# Shaping a minibinder against diphthine--ammonia ligase

The target is a bacterial diphthine--ammonia ligase: MKAFASWSGGKDCMLAVYRYLQTNDHEMACLVNMCDADGEQSRSHGIHKRFIQSQARAMNLPIVQQAVDARGYESCFKAVVNELKKEGVTAGVFGDIYLVEHRQWIERVCEDLDVAPIFPLWENDTQALLMEFVELGFKALTVAVHKNKLGEHWVGRELDLSFFKEITAIADIDPCAENGEYHSFVYDGPLFSHPVAFEKGTPNEKDYHVFLPLK

The starting binder has 70 residues: SARRRRRRRRYLRLLRRLVRLMRRQGGPMTIYFPLDDDEVITITSSDSDSIVVIDPSNLSDDEIDDIFSD

Predicted structure:
């Protein structure tokens, strides 16, 4: 089975790809990163597109970064996937865990494209997923936090065992942050040939979020 | 190795398809492909400019011609 992955650079899409690849005849053909209309500042949760490229290099996987333009997200996404299909891609891997509306949208789009949507993390226990990510040896940090859900000092935190213990002790917080409690960037782990090099930038606030840009 | 050559051929076919997509649609796209150890091909487009190959030395002249042919 040859698949693409819907790619944000965060822990969920990373763990989904990891699980997909544990089946011997599964192949990851390409990562697909949909970005904001400004392609030069293509940011997934404040991360410059070059860091997502560095992830793909470290994983030895090709990546397509497509800016969303006036055609809209769905049309841009379908155009890329249609070219992947011509090279034998039959499936897409998605890191969604429990947001039904997101899954329903993906299922409709994949039906239109005649590709199989694969949800390796779907309805798994979120504490167990975060622990699996940590125990597998993936390294990541928080690059955005929602101020009304987590304090701003949660930005720039490593997703290690200490992080796991502290976040799972908070009532009414999803440890995997499917509702946007935080966003992560993965820079090392089992799928990496080398860690991604970066430095922490200066945190900045916009609306109800604190962002940590990388440099 | 035979595996690396087969992967390279698959990636070059996909590169050609995506370059053709870039030409048809416009809109910013970046393709970033690891062809071999330490060999990365980056192809990028913008709204107003032609398609640019970054570090074309990782491709032969024949490979470049093929990617941009039709």
């Amino acid at each position: 089975m040859k698949a693409f992955a819907s790619w944000s650079g965060g822990k969920d899409c990373m763990l989904a790809v990891y699980r997909y690849l544990q089946t011997n005849d599964h192949e990851m053909a390409c990562l697909v990163n949909m970005c904001d209309a400004d392609g030069e500042q293509s940011r997934s949760h404040g991360i410059h597109k070059r860091f997502i490229q560095s992830q793909a290099r470290a994983m030895n996987l090709p990546i397509v970064q497509q800016a969303v333009d006036a055609r809209g997200y769905e049309s841009c996404f379908k155009a890329v996937v249609n070219e992947l299909k011509k090279e034998g891609v039959t499936a897409g891997v998605f890191g969604d865990i429990y947001l039904v509306e997101h899954r329903q949208w993906i299922e409709r789009v994949c039906e239109d494209l005649d590709v199989a949507p694969i949800f390796p993390l779907w309805e798994n226990d979120t504490q167990a997923l975060l622990m699996e990510f940590v125990e597998l040896g993936f390294k990541a940090l928080t690059v955005a936090v929602h101020k009304n859900k987590l304090g701003e000092h949660w930005v720039g935190r490593e997703l290690d065992l200490s992080f796991f213990k502290e976040i799972t002790a908070i009532a009414d917080i999803d440890p995997c942050a499917e509702n946007g409690e935080y966003h992560s960037f993965v820079y090392d782990g089992p799928l990496f040939s080398h860690p991604v090099a970066f430095e922490k930038g200066t945190p900045n606030e916009k609306d109800y979020h604190v962002f940590l840009p990388l440099k | 190795s035979a595996r690396r050559r087969r992967r390279r051929r698959r990636y070059l076919r996909l590169l050609r398809r995506l370059v053709r997509l870039m030409r048809r649609q416009g809109g910013p796209m970046t393709i970033y492909f690891p062809l071999d150890d330490d060999e990365v091909i980056t192809i990028t487009s913008s709204d107003s400019d032609s398609i640019v190959v970054i570090d074309p030395s990782n491709l032969s002249d024949d490979e470049i011609d093929d990617i941009f042919s039709d």

Where do the two meet? The binder's first helix lies against the target helix spanning Ala79 to Glu87, offering leucines for packing and arginines for salt bridges. A binder loop then passes the target's Arg71, and the binder's first strand pairs, backbone to backbone, with the target's Ile63 and Gln65.

All structures and outcomes here come from prediction rather than measurement. Each step changes the parent sequence, meaning the best binder so far.

## The loop and the helix

We begin with alanine in place of Gln25, which hydrogen-bonds to the target's Arg71, and phenylalanine in place of Ile31, which grazes the target's Ile63. Is this a stronger or weaker binder than the parent sequence? Far weaker, by prediction. No reliable bound arrangement emerges, and we cannot tell which change is responsible.

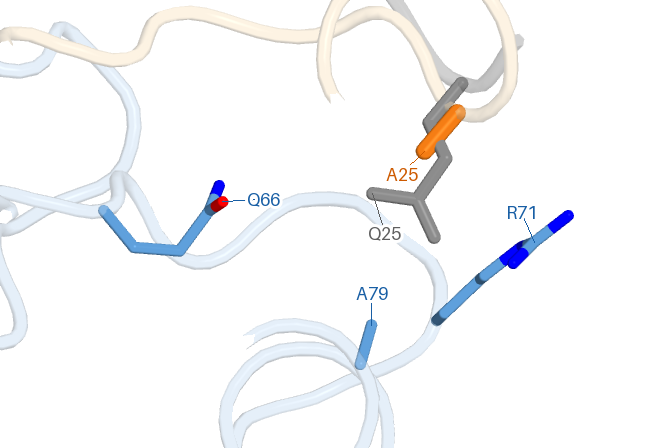
Alanine in place of Gln25 near the target's Gln66, Arg71 and Ala79, with the old side chain gray, the new one orange and target residues blue. In every panel, a dashed line is a polar contact in that particular model; the discussion ignores those that don't recur across predictions.

Binder Arg17 forms a salt bridge with the target's Glu87 and rests against its Glu83 and Lys86. With glutamate in its place, does the binder hold more tightly? No, less tightly, the model predicts. Glu17 pairs with Lys86 but sits near both target glutamates, whose repulsion probably outweighs the new bridge.

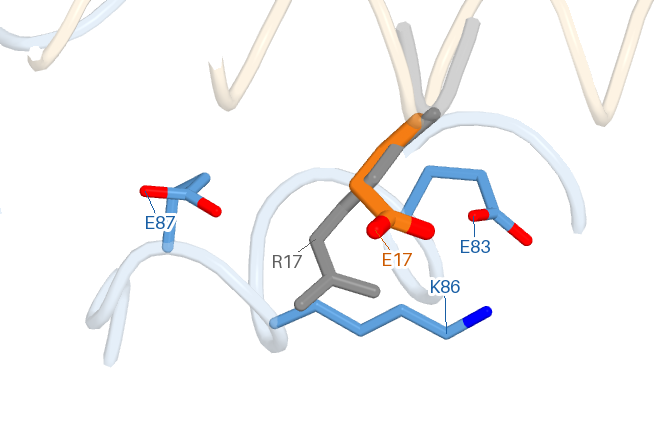
Glutamate in place of Arg17, with the target's Glu83, Lys86 and Glu87.

## The paired strand

Binder Tyr32 lies against the target's Gln53, Arg57 and Ile63. Is the binder improved by phenylalanine in its place? It appears not; predicted binding is about the same, and we keep tyrosine. The packing and the backbone hydrogen bond to Ile63 persist, suggesting that the hydroxyl adds little.

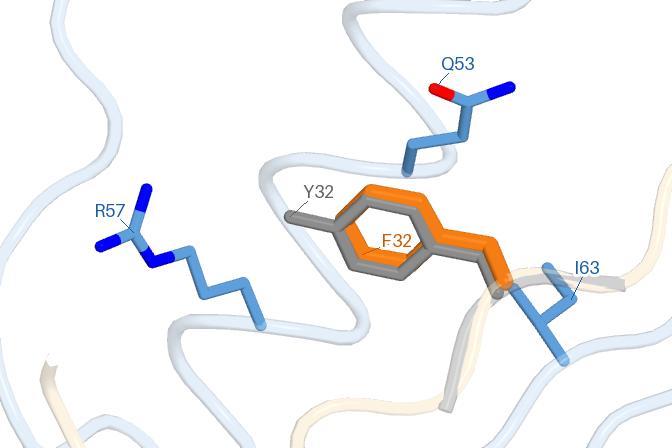
Phenylalanine in place of Tyr32, with the target's Gln53, Arg57 and Ile63.

Next door, Phe33 rests on the target's Pro62. Does aspartate in its place improve binding, or is it a liability? It is a severe predicted liability, leaving no dependable model of the complex. A small charged group is presumably a poor partner for proline's nonpolar ring.

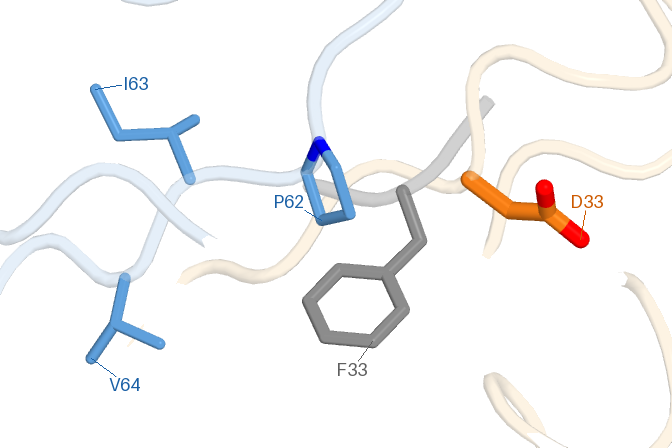
Aspartate in place of Phe33, with the target's Pro62, Ile63 and Val64.

Now take tyrosine in place of that same Phe33, with lysine in place of Pro34, which touches the target's Asn60, Leu61 and Pro62. Is this an upgrade or a downgrade? A steep computed downgrade. The binder cannot be placed with confidence, so no contacts help us separate the two changes.

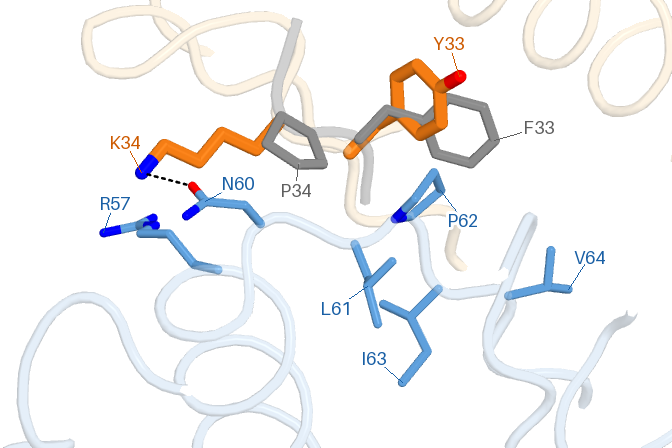
Tyrosine in place of Phe33 and lysine in place of Pro34, with the target's Arg57 and Asn60 through Val64.

## The helix, its neighbours and outlying positions

Consider arginine in place of Tyr11, which leans on the target's Pro62, and glycine in place of Asp36, which has no lasting target contact. Is the binder stronger or weaker? Stronger, by prediction, and both changes enter the parent sequence. Arg11 still meets Pro62 and adds hydrogen bonds to the target's Asn60, including its backbone. That long hydrogen-bond donor plausibly helps, though Gly36 may contribute.

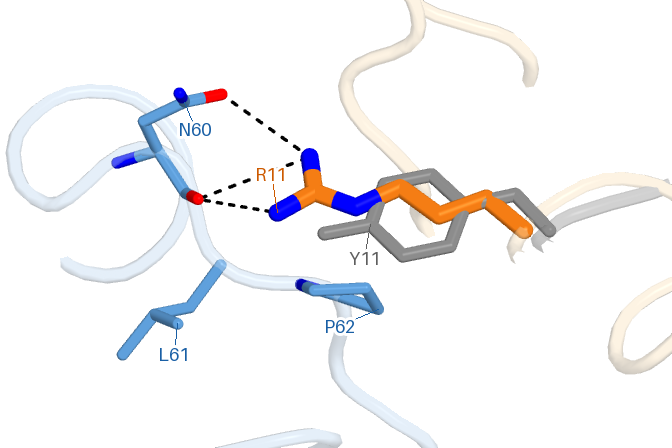
Arginine in place of Tyr11, with the target's Asn60, Leu61 and Pro62.

Ser69, near the binder's end, has no regular partner on the target. Does alanine in its place make binding tighter? No, it is modelled as about equally tight, and serine stays. Alanine finds no partner either, which likely explains the indifference.

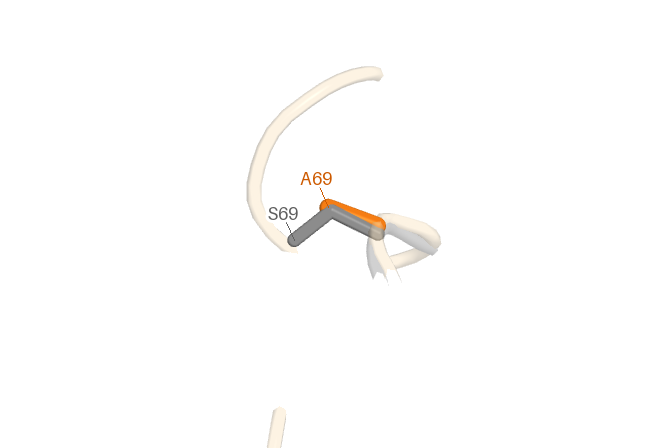
Alanine in place of Ser69, with no target residue near enough to draw.

Suppose we put asparagine in place of Arg13, which bridges to the target's Glu87, and histidine in place of Pro34, now against the target's Asn60 and Leu61. Is the binder improved? It appears not; predicted binding worsens sharply. Asn13 only brushes Glu87, while His34 leaves Leu61, meets the target's Arg57 and hydrogen-bonds to Asn60. Binder Leu18 and Met29 also lose packing contacts. Either change could be the cause.

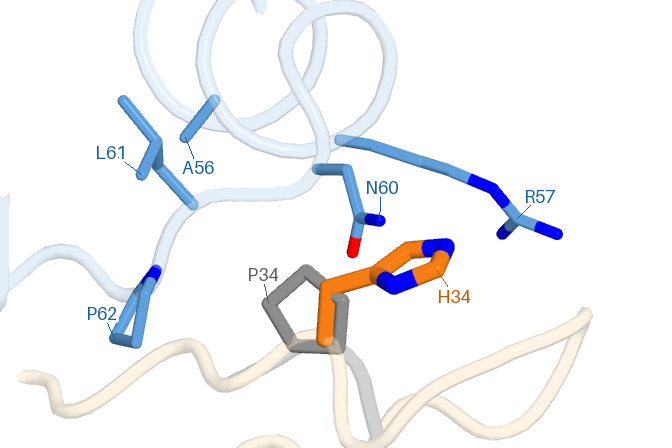
Histidine in place of Pro34, with the target's Arg57, Asn60 and Leu61.

Return to Gln25 and its hydrogen bond with the target's Arg71. Does leucine in its place help, or is it a liability? A liability, in the model. Leucine still touches Arg71 but cannot make that bond, and binder Leu18 loses contact with the target's Glu83. The polar amide seems to matter.

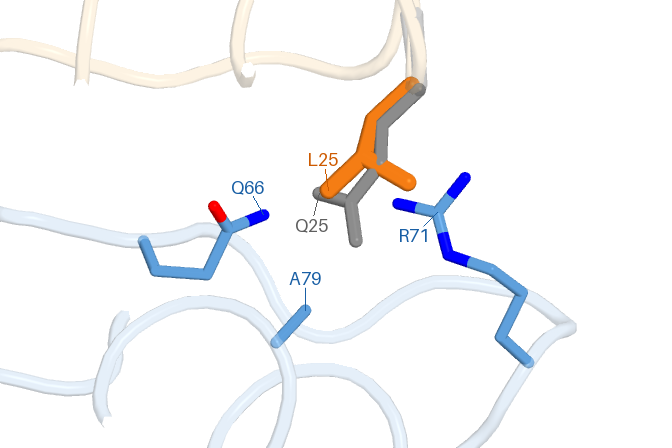
Leucine in place of Gln25, with the target's Gln66, Arg71 and Ala79.

This step puts threonine in place of Arg11, partner of the target's Asn60 and Pro62, and alanine in place of Asp47, which has no steady partner. Upgrade or downgrade? A predicted downgrade. Thr11 makes no lasting contact, although binder Arg7 picks up the Asn60 backbone. Threonine may be too short, but its effect is not isolated.

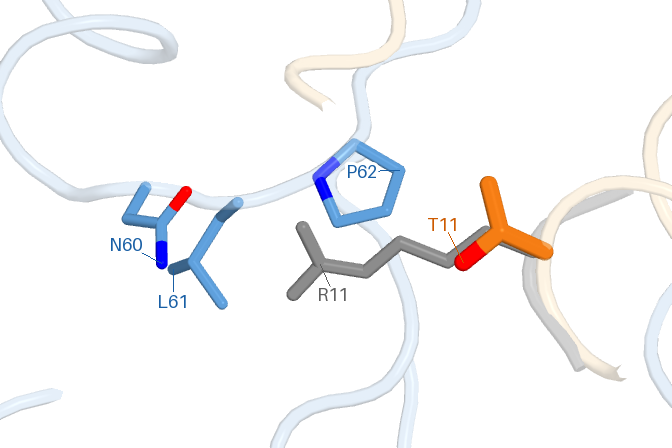
Threonine in place of Arg11, with the target's Asn60, Leu61 and Pro62.

Try methionine in place of Arg13, which pairs with the target's Glu87, and valine in place of Leu14, which nestles against the target's Cys30, Leu84 and Glu87. Is the binder stronger or weaker? It is predicted to be much weaker, with no trustworthy placement. The missing charge, the shorter nonpolar side chain or both might loosen the helix's hold.

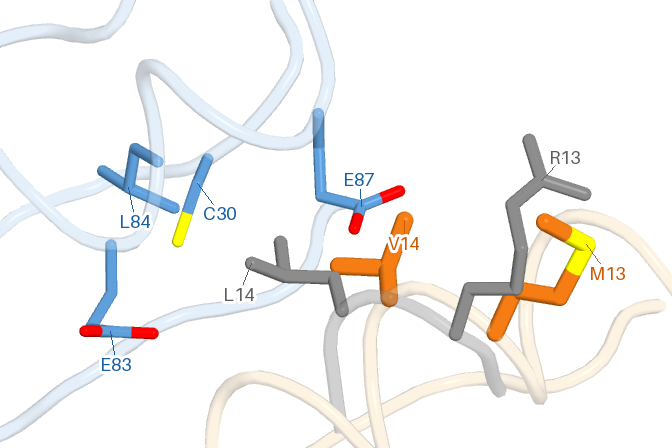
Methionine in place of Arg13 and valine in place of Leu14, with the target's Cys30, Glu83, Leu84 and Glu87.

## The loop and the strands

Binder Gly27 just skims the target's Asp69. With alanine in its place, does the binder hold more tightly? Yes, more tightly, by prediction, and Ala27 joins the parent sequence. It settles against Asp69, while binder Gln25 gains a hydrogen bond to the target's Gln66. The methyl group may fill a small gap and steady the loop.

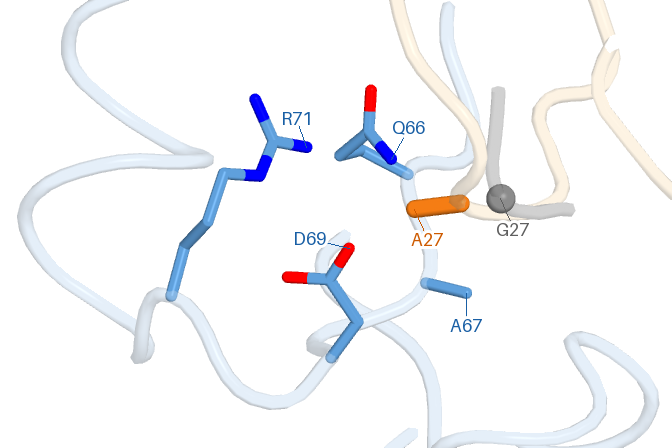
Alanine in place of Gly27, with the target's Gln66, Ala67, Asp69 and Arg71.

Neither Asp49 nor Asp55 of the binder keeps contact with the target. Is the binder improved by glycine in place of Asp49 and valine in place of Asp55? It appears so in the calculation, and we carry both forward. Neither new residue engages the target, but the backbone of binder Asp38 now hydrogen-bonds to the target's Arg57. The effect is presumably indirect; contacts leave its origin unclear.

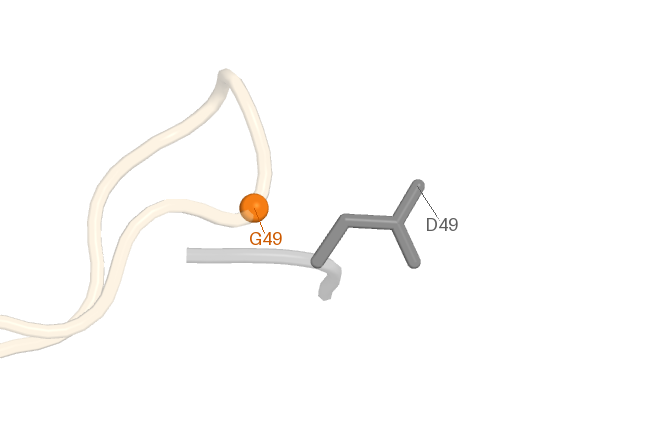
Glycine in place of Asp49, with no target residue near enough to draw.

Next comes isoleucine in place of Arg11, which holds the target's Asn60 and Pro62, with aspartate in place of Pro34, which touches its Asn60 and Leu61. Is the pair a help or a liability? A major predicted liability. Ile11 has no stable contact, and Asp34 shifts to the target's Arg57, where binder Asp38 trades its backbone bond for a salt bridge. Both changed positions let go of the Asn60 loop, a likely shared cause.

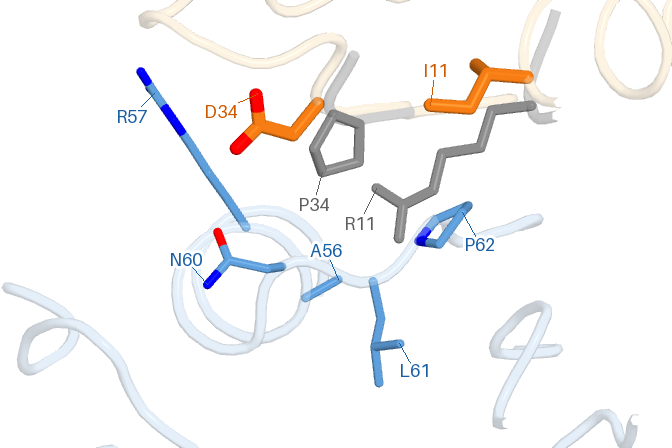
Isoleucine in place of Arg11 and aspartate in place of Pro34, with the target's Arg57, Asn60, Leu61 and Pro62.

Binder Ile31 makes only glancing contact with the target's Ile63. Is leucine in its place an upgrade or a downgrade? A computed upgrade, which we keep. Leu31 rests against the target's Val64. Branching one carbon farther from the backbone apparently lets the same bulk fit this nonpolar patch better.

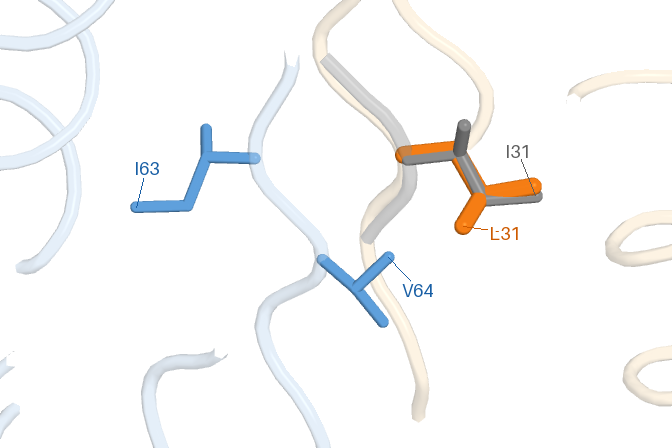
Leucine in place of Ile31, with the target's Ile63 and Val64.

Take tyrosine in place of Phe33, the ring against the target's Pro62, this time alone. Is the binder stronger or weaker? Far weaker, the model predicts. Tyr33 still meets Pro62, but binder Leu18 loses the target's Glu83, and binder Asp38 loses its bond to the target's Arg57. Accommodating the hydroxyl may shift the binder, though local contacts do not explain so large a drop.

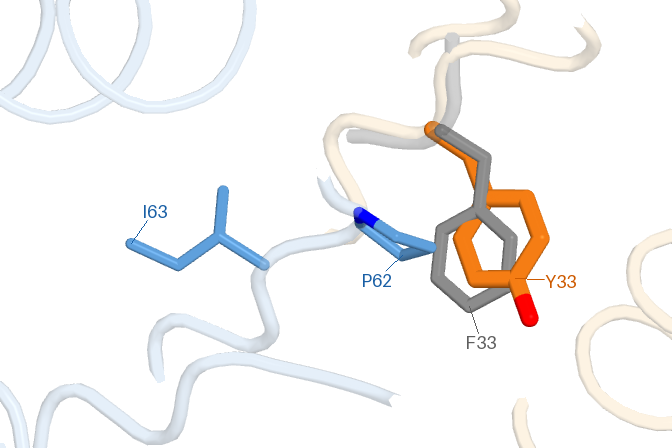
Tyrosine in place of Phe33, with the target's Pro62 and Ile63.

## The whole interface

The best design carries Arg11, Ala27, Leu31, Gly36, Gly49 and Val55. It is predicted to be far better than the start, with a confidently modelled interface.

Its sequence is: SARRRRRRRRRLRLLRRLVRLMRRQGAPMTLYFPLGDDEVITITSSDSGSIVVIVPSNLSDDEIDDIFSD

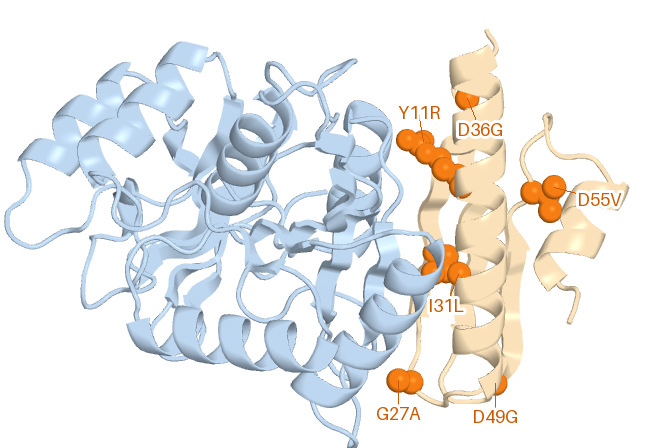
The final complex, with the target pale blue, the binder pale orange and side chains that differ from the start as orange spheres.

What, then, does this target want? Along the binder's helix, the predictions favor arginines at 13, 17 and 24 facing the target's Glu87 and Glu83, with leucines packing at 14, 18 and 21. Of these, only Arg17 is tested alone. They also favor arginine at 11 and proline at 34 against the target's Asn60 loop, although that evidence comes from paired changes.

In the binder's loop and strand, they favor a hydrogen-bonding glutamine at 25, a small alanine at 27, leucine at 31 and phenylalanine at 33, while 32 accepts tyrosine or phenylalanine. They argue against negative charge at 17, a nonpolar side chain at 25, giving up contact with the Asn60 loop, and either aspartate or an added hydroxyl at 33.